Interviewer: Which surface of the target does the binder cover?

Designer: A long helical stretch in the C-terminal half of an Arc family DNA-binding protein from Enterobacteriaceae. The binder is a 74-residue minibinder with two helices. Nothing here is measured: both the structures and the effects on binding are computed.

Interviewer: The target sequence is MSAYKNSKSQMTTVRIPPGVMEGMATARRRGESNAAFIVRAVRGELARRQSEGLINPLVDSLNVLKRVEEISAEAGDAIRKIASIAATERQRREKCGN

The starting binder is HPSEKDLAEEAKAAVKAFNKAKGEFEEFFKDIDKEIEKSKGDPELEEFFKEMKKIVEKEFKELERRAEEALAKL

The predicted pose of the binder on its target:
């Protein structure tokens, strides 16, 4: 275990590919250290992953509810069409029965 | 990103759509029962409306089944 703990921070060691190091040097803000950029990036990734843990169940639930809407709309369209057919057949038979 | 507010809004929309469809089936059943009664003197017409009622009853049960199956995934 290479991580050390004190009252305010813990240290860990990582190897970063040279292209990523170059990208960080280009993308960091004026006066921002590499360490500050990395902490900011990790906080962003943690927030994104926390949101994913909430988002996937919410997306699934929204999709289920949208499916219920679609099923209901399809059924409504079908019943309106059947009602029209019944009305037409009734009129046809009334005319022919005379 | 979806939120709890988005989920609540979609739940309201889904309930509304389902109740609207259910109401349309119930109105059809009222209307078809009236047509069946009016057709008592015409066996061919009476049978037509009775068979149509059976078909729509199956469609209504299928609506309920599909909606319940979808909601079970919540």
């Amino acid at each position: 275990m290479s991580a050390y703990k004190n009252s305010k921070s813990q240290m860990t060691t990582v190897r970063i590919p040279p292209g990523v190091m170059e990208g960080m040097a280009t993308a960091r803000r004026r006066g921002e250290s590499n360490a500050a950029f990395i902490v900011r990036a990790v906080r962003g990734e943690l927030a994104r992953r926390q949101s994913e843990g909430l988002i996937n169940p919410l997306v699934d639930s929204l999709n289920v509810l949208k499916r219920v809407e679609e099923i209901s709309a399809e059924a409504g369209d079908a019943i309106r069409k059947i009602a029209s057919i019944a009305a037409t057949e009734r009129q046809r038979r009334e005319k022919c029965g005379n | 990103h979806p939120s709890e507010k988005d989920l609540a809004e979609e739940a309201k929309a889904a309930v509304k759509a389902f109740n609207k469809a259910k109401g349309e089936f119930e109105e059809f059943f009222k209307d078809i029962d009236k047509e069946i009664e009016k057709s008592k003197g015409d066996p061919e017409l009476e049978e037509f409306f009775k068979e149509m009622k059976k078909i729509v009853e199956k469609e209504f049960k299928e609506l309920e089944r599909r909606a319940e199956e979808a909601l079970a995934k919540l």

After swapping the binder's lysine 38 to glutamine and alanine 70 to phenylalanine, does it bind more or less avidly?

Designer: Apparently neither; predicted binding looks unchanged. The swaps remove a charge from the first helix and add an aromatic ring to the second, but the binder has no reliable placement on the target with or without them. The starting design remains the current lead.

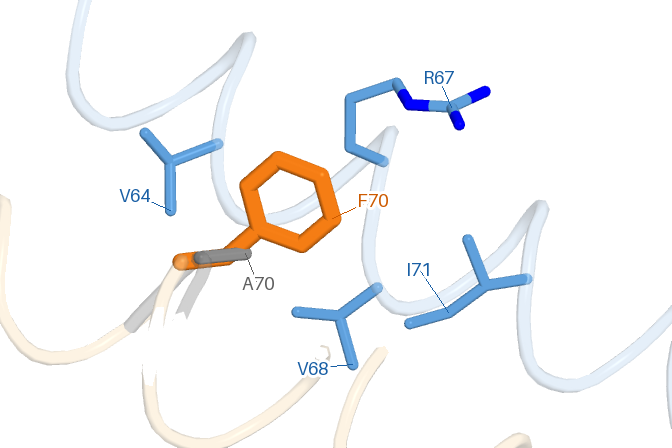
Alanine 70 to phenylalanine with target Val64, Arg67, Val68 and Ile71, showing the old side chain in gray, the new in orange and the target's residues in blue. Dashes in these pictures mark polar contacts in a single prediction; the description keeps to bonds found in a majority of the models.

Interviewer: Does swapping leucine 71 to glutamine enhance binding?

Designer: No, it reduces predicted binding, and is dropped. A hydrophobic side chain near the end of the second helix becomes polar, which might cost some packing. Neither version docks convincingly, though, so contacts cannot explain the loss.

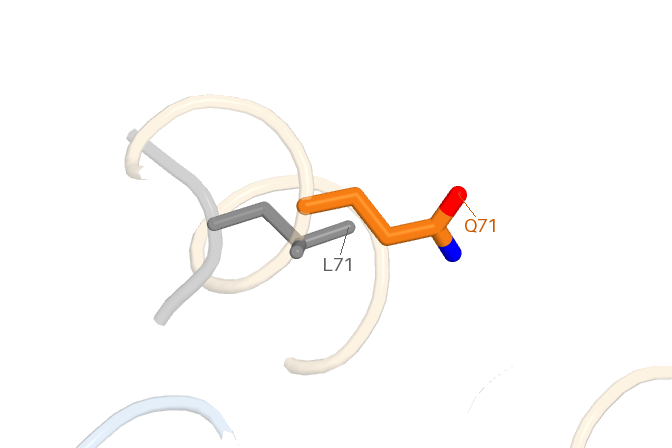
Leucine 71 to glutamine, with the old binder laid onto the new pose and no target residue near enough to draw.

Interviewer: Does leucine 45 to glutamine strengthen the binder's hold?

Designer: Yes, it greatly strengthens predicted binding. The binder now settles into a definite position, with Gln45, early in its second helix, against target Arg93. A polar amide plausibly suits that charged neighborhood, although simply losing the leucine may be what matters. This design becomes the current lead.

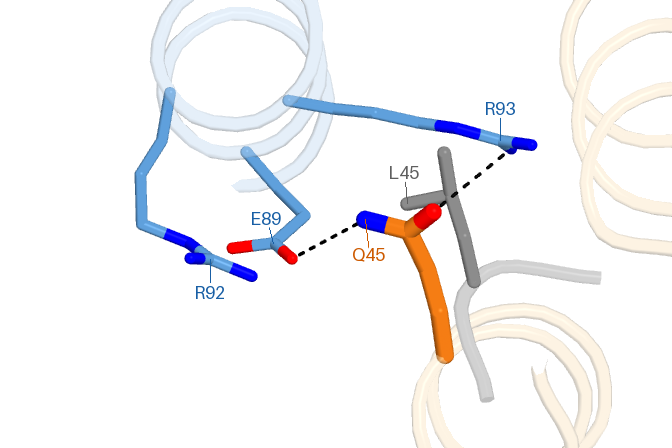
Leucine 45 to glutamine, beside target Glu89, Arg92 and Arg93.

Interviewer: After leucine 63 to phenylalanine, how well does it bind?

Designer: Probably better than before, the model says. Leu63, on the second helix, rests against target Ile71 and Ala75. Phe63 keeps both and also reaches target Ser72. The small alanine and serine side chains likely leave room for a broad ring to cover more of the target helix. The swap joins the current lead.

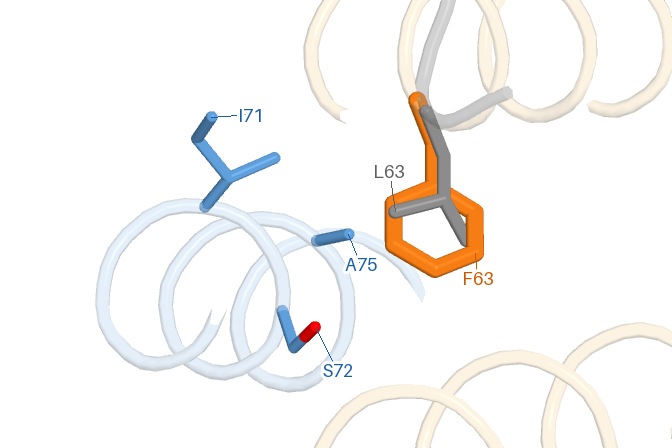
Leucine 63 to phenylalanine, with target Ile71, Ser72 and Ala75.

Interviewer: Should I expect glutamine 45 to glycine, together with valine 56 to glycine, to leave binding intact or change it?

Designer: Change it, for the better, in the prediction. Yet both second-helix positions give up contacts. Gln45 packs against and hydrogen-bonds to target Arg93, which Gly45 only grazes. Val56 lies against target Ile79 and Ile82, while Gly56 just brushes Ile79.

Elsewhere, binder Lys38 gains a salt bridge to target Glu94, and binder Asp42 one to Arg93. Binder Phe49 shifts from target Glu89 to Arg90, while binder Pro2 loses its packing with target Ile55, and binder Met52 with Ile82. Smaller side chains may let the binder reseat and form those charge pairs, but neither swap can be credited alone. Both pass into the current lead.

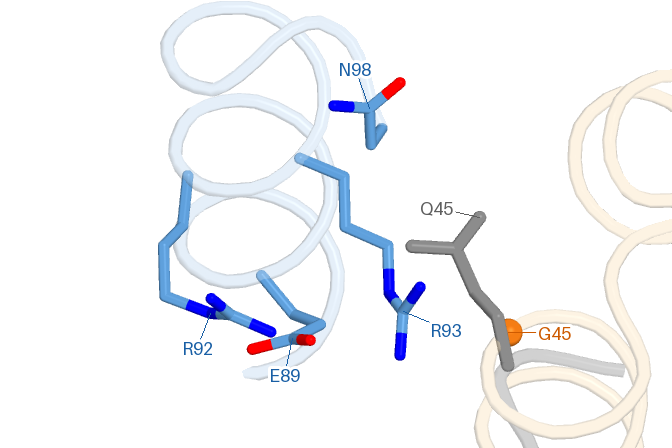
Glutamine 45 to glycine, near target Glu89, Arg92, Arg93 and Asn98.

Interviewer: With alanine 21 to threonine, is binding more or less avid?

Designer: Neither, it seems from the model. Ala21, on the first helix, sits against target Ser72. Thr21 keeps that contact, hydrogen-bonds to the serine's backbone and extends to target Ala75 and Gly76. A helical backbone already has hydrogen-bond partners, so another may be worth little. The current lead keeps alanine.

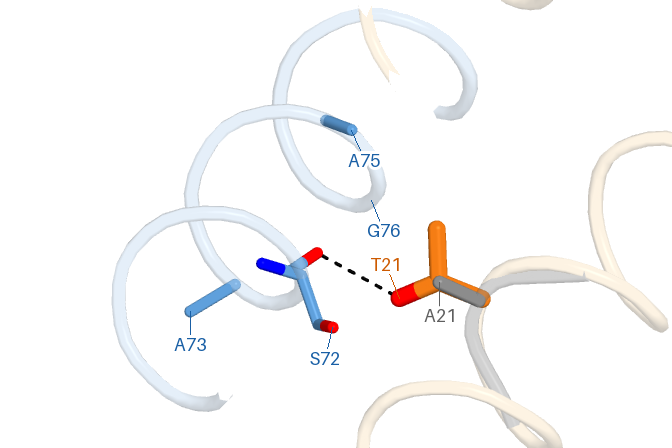
Alanine 21 to threonine, with target Ser72, Ala73, Ala75 and Gly76.

Interviewer: Does the alanine 70 to glutamate variant enhance binding?

Designer: No, computed binding is essentially unaltered. Ala70 only skims target Val64, Arg67, Val68 and Ile71. Glu70 packs against Arg67 and Ile71 and forms a salt bridge with the arginine. Binder Arg66 no longer crowds that positive charge, but binder Lys73 now approaches it while meeting target Val64. One repulsion may just replace another, and the swap is not kept.

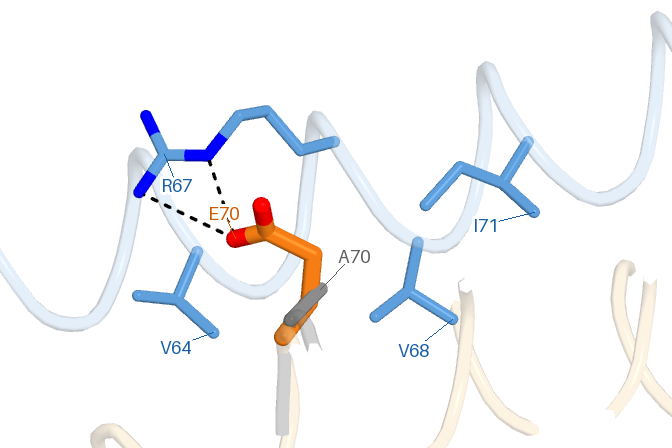
Alanine 70 to glutamate, among target Val64, Arg67, Val68 and Ile71.

Interviewer: Do glutamate 24 to aspartate and glutamate 44 to arginine together tighten the grip?

Designer: No, predicted binding stays roughly where it was. On the first helix, the shorter Asp24 preserves the salt bridge to target Arg80 but loses the packing against it. Glu44 hardly reaches target Arg93, and Arg44 finds no lasting partner. Binder Lys20 also comes near the like-charged Arg80, and binder Glu59 leaves target Ile82. Either acid seems able to serve at 24, but the current lead stands.

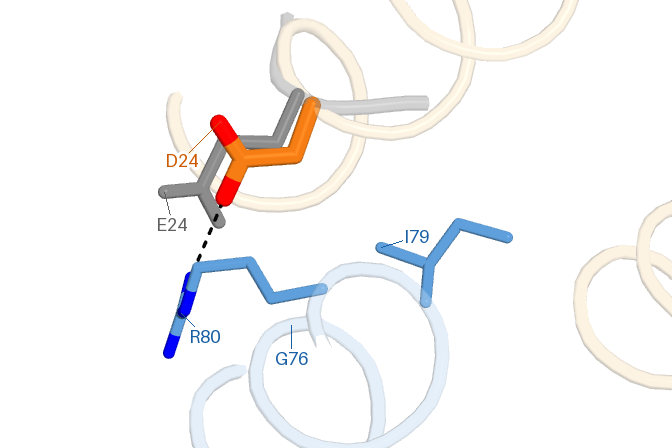
Glutamate 24 to aspartate, with target Gly76, Ile79 and Arg80.

Interviewer: How well does it bind after phenylalanine 49 to leucine?

Designer: Probably about as well as before, by the prediction. Phe49, on the second helix, lies across target Ala86 and Arg90, whereas the smaller leucine scarcely meets Ala86. Binder Phe48 moves onto that alanine and binder Glu44 pairs with target Arg93, while the bridge from binder Lys38 to target Glu94 disappears. Neighbors may be compensating for the missing ring. Phe49 stays.

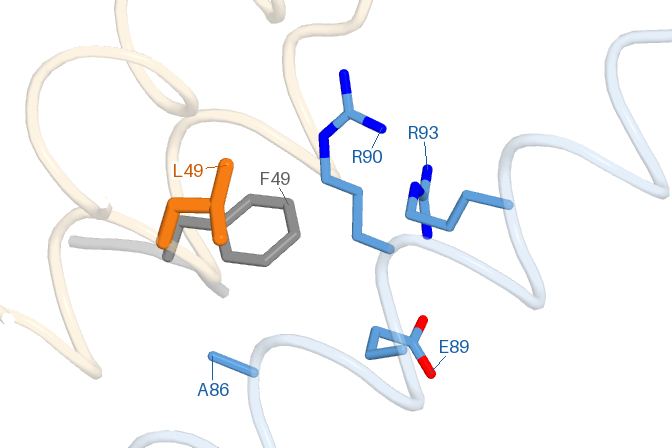
Phenylalanine 49 to leucine, with target Ala86, Glu89, Arg90 and Arg93.

Interviewer: Would glutamate 44 to tryptophan leave binding intact or change it?

Designer: Leave it intact, as modelled. In place of glutamate's faint contact with target Arg93, the tryptophan leans on target Glu89, as binder Phe49 now does too. Covering a charged, probably exposed side chain with a ring may offer little reward. The swap is set aside.

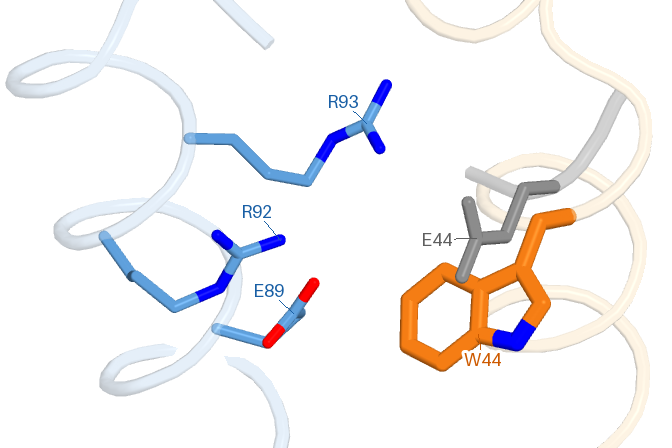
Glutamate 44 to tryptophan, near target Glu89, Arg92 and Arg93.

Interviewer: After phenylalanine 28 to tyrosine, does it bind more or less avidly?

Designer: Apparently neither, in the model. From the first helix, both rings cover target Ile79, Ile82 and Ala83, a hydrophobic patch where the added hydroxyl shows no hydrogen bond. Binder Leu7 picks up target Leu58, and binder Met52 picks up Ile82 and Ala86, without evident benefit. The current lead is unchanged.

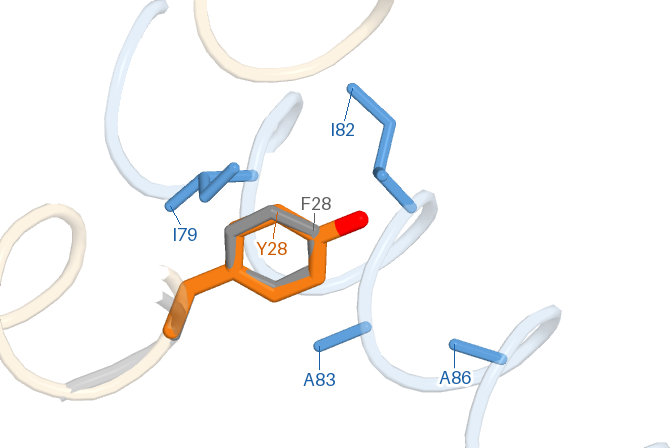
Phenylalanine 28 to tyrosine, with target Ile79, Ile82, Ala83 and Ala86.

Interviewer: Does methionine 52 to histidine enhance binding?

Designer: No, predicted binding holds level. Met52, on the second helix, makes glancing contact with target Ile82, Ile85 and Ala86. Histidine fits more closely against both isoleucines, and binder Phe49 gains target Glu89. The cost of putting a polar ring against hydrophobic side chains may cancel the closer fit. Methionine is retained.

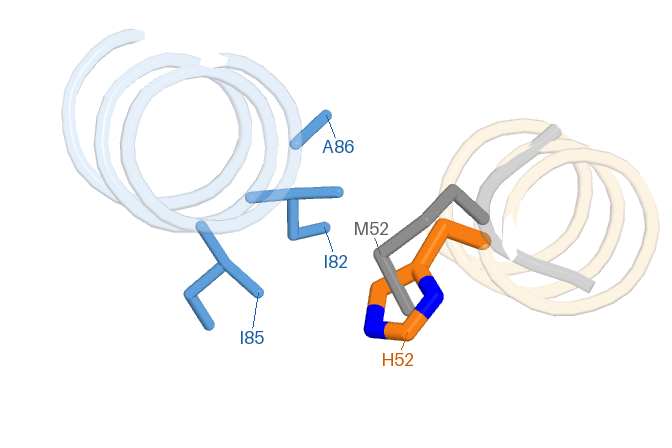
Methionine 52 to histidine, with target Ile82, Ile85 and Ala86.

Interviewer: Does pairing glutamate 4 to arginine with alanine 14 to serine strengthen the hold?

Designer: No, computed binding stays about the same. Both lie on the first helix. Position 4 only brushes target Leu58, whichever charge it carries. Ser14 nestles against target Leu65 and Val68 as alanine does, presumably because it is nearly as small. Neither swap is carried forward.

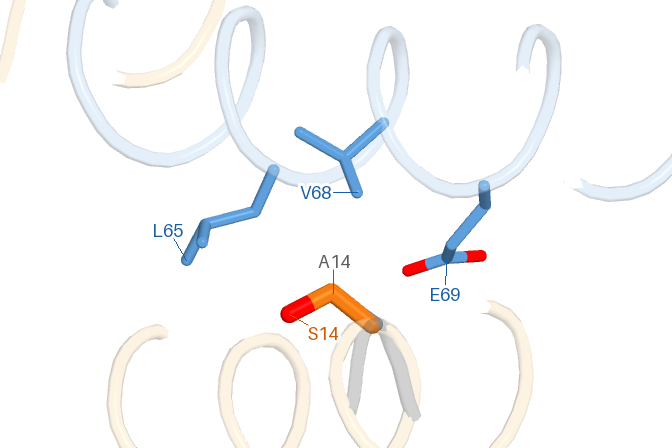
Alanine 14 to serine, with target Leu65, Val68 and Glu69.

Interviewer: And how well does it bind after isoleucine 32 to methionine?

Designer: Much as before, the model suggests. The longer side chain reaches from the first helix to rest on target Ala86, which isoleucine only grazes. Binder Phe48 and Met52 also close on Ala86, and Met52 on target Ile82, while binder Phe49 lets go of the alanine. This may be mostly a reshuffling around one small residue, and the current lead keeps Ile32.

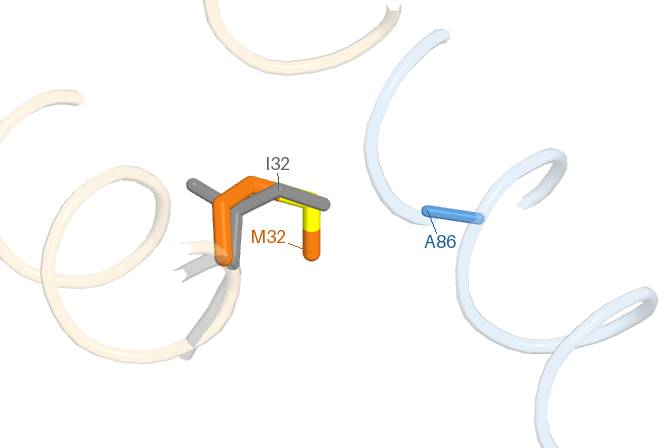
Isoleucine 32 to methionine, beside target Ala86.

Interviewer: Should phenylalanine 18 to tyrosine, with phenylalanine 28 to glutamine, leave binding intact or change it?

Designer: Leave it intact, according to the prediction. Either ring at first-helix position 18 hardly meets target Ser72. Gln28 still lies against target Ile79 and Ala83 but loses Ile82, and binder Glu59 moves from Ile82 to target Ala78. So a ring at 28 seems dispensable, at least alongside Tyr18. Neither swap is adopted.

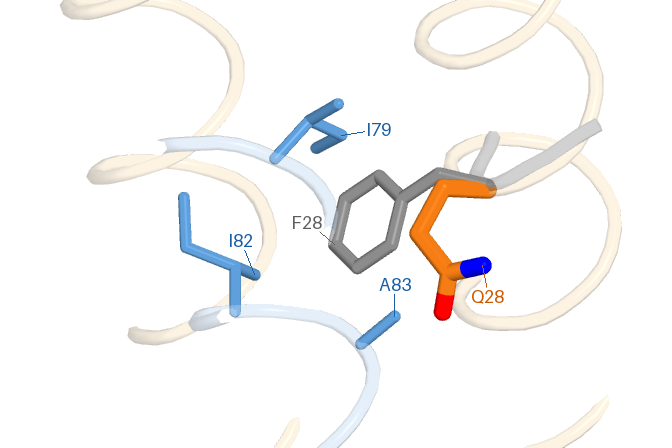
Phenylalanine 28 to glutamine, with target Ile79, Ile82 and Ala83.

Interviewer: After alanine 13 to lysine and lysine 73 to glutamate, is binding more or less avid?

Designer: Neither; modelled binding looks unchanged. Position 13, on the first helix, stays at the fringe of target Glu69, with no salt bridge from the lysine. Position 73, ending the second helix, just skims target Val64 with either charge. Both are probably too peripheral to matter much, and the current lead stays.

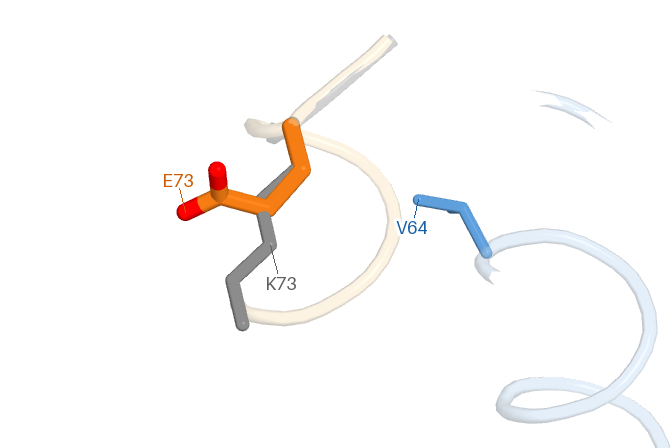
Lysine 73 to glutamate, near target Val64.

Interviewer: Which design comes out best overall?

Designer: The one carrying Gly45, Gly56 and Phe63. It is predicted to bind far better than the start, with a well-defined interface.

Its sequence is HPSEKDLAEEAKAAVKAFNKAKGEFEEFFKDIDKEIEKSKGDPEGEEFFKEMKKIGEKEFKEFERRAEEALAKL

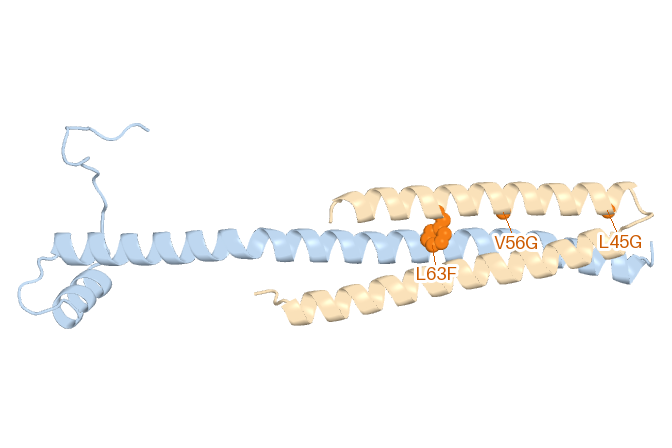
The whole final complex, with the target pale blue, the binder pale orange and the side chains that differ from the start as orange spheres.

Interviewer: So what does this target want from a binder?

Designer: The predictions favor a long, mostly hydrophobic face with charged partners alongside. Binder Pro2, Leu7 and a small residue at 14 cover the target from Leu58 to Val68, helped by binder Leu71 and Leu74. In the middle, they favor phenylalanine over leucine at 63, against target Ile71, Ser72 and Ala75, while binder Phe25, Phe28 and Ile55 cover the patch around target Ile79 and Ile82. Binder Phe48 and Phe49 continue the packing, though 28 and 49 appear to tolerate smaller residues.

The charges are complementary: binder acids at 24, 35 and 42 meet target Arg80, Arg90 and Arg93, while binder Lys38 and Arg66 meet target Glu94 and Glu74. Glycines at 45 and 56 are favored as a pair.

The predictions argue against leucine at 45 and, on evidence from a binder with no settled position, glutamine at 71. They give little reason to add bulk or charge at the margins, where extra contacts bring no clear predicted gain.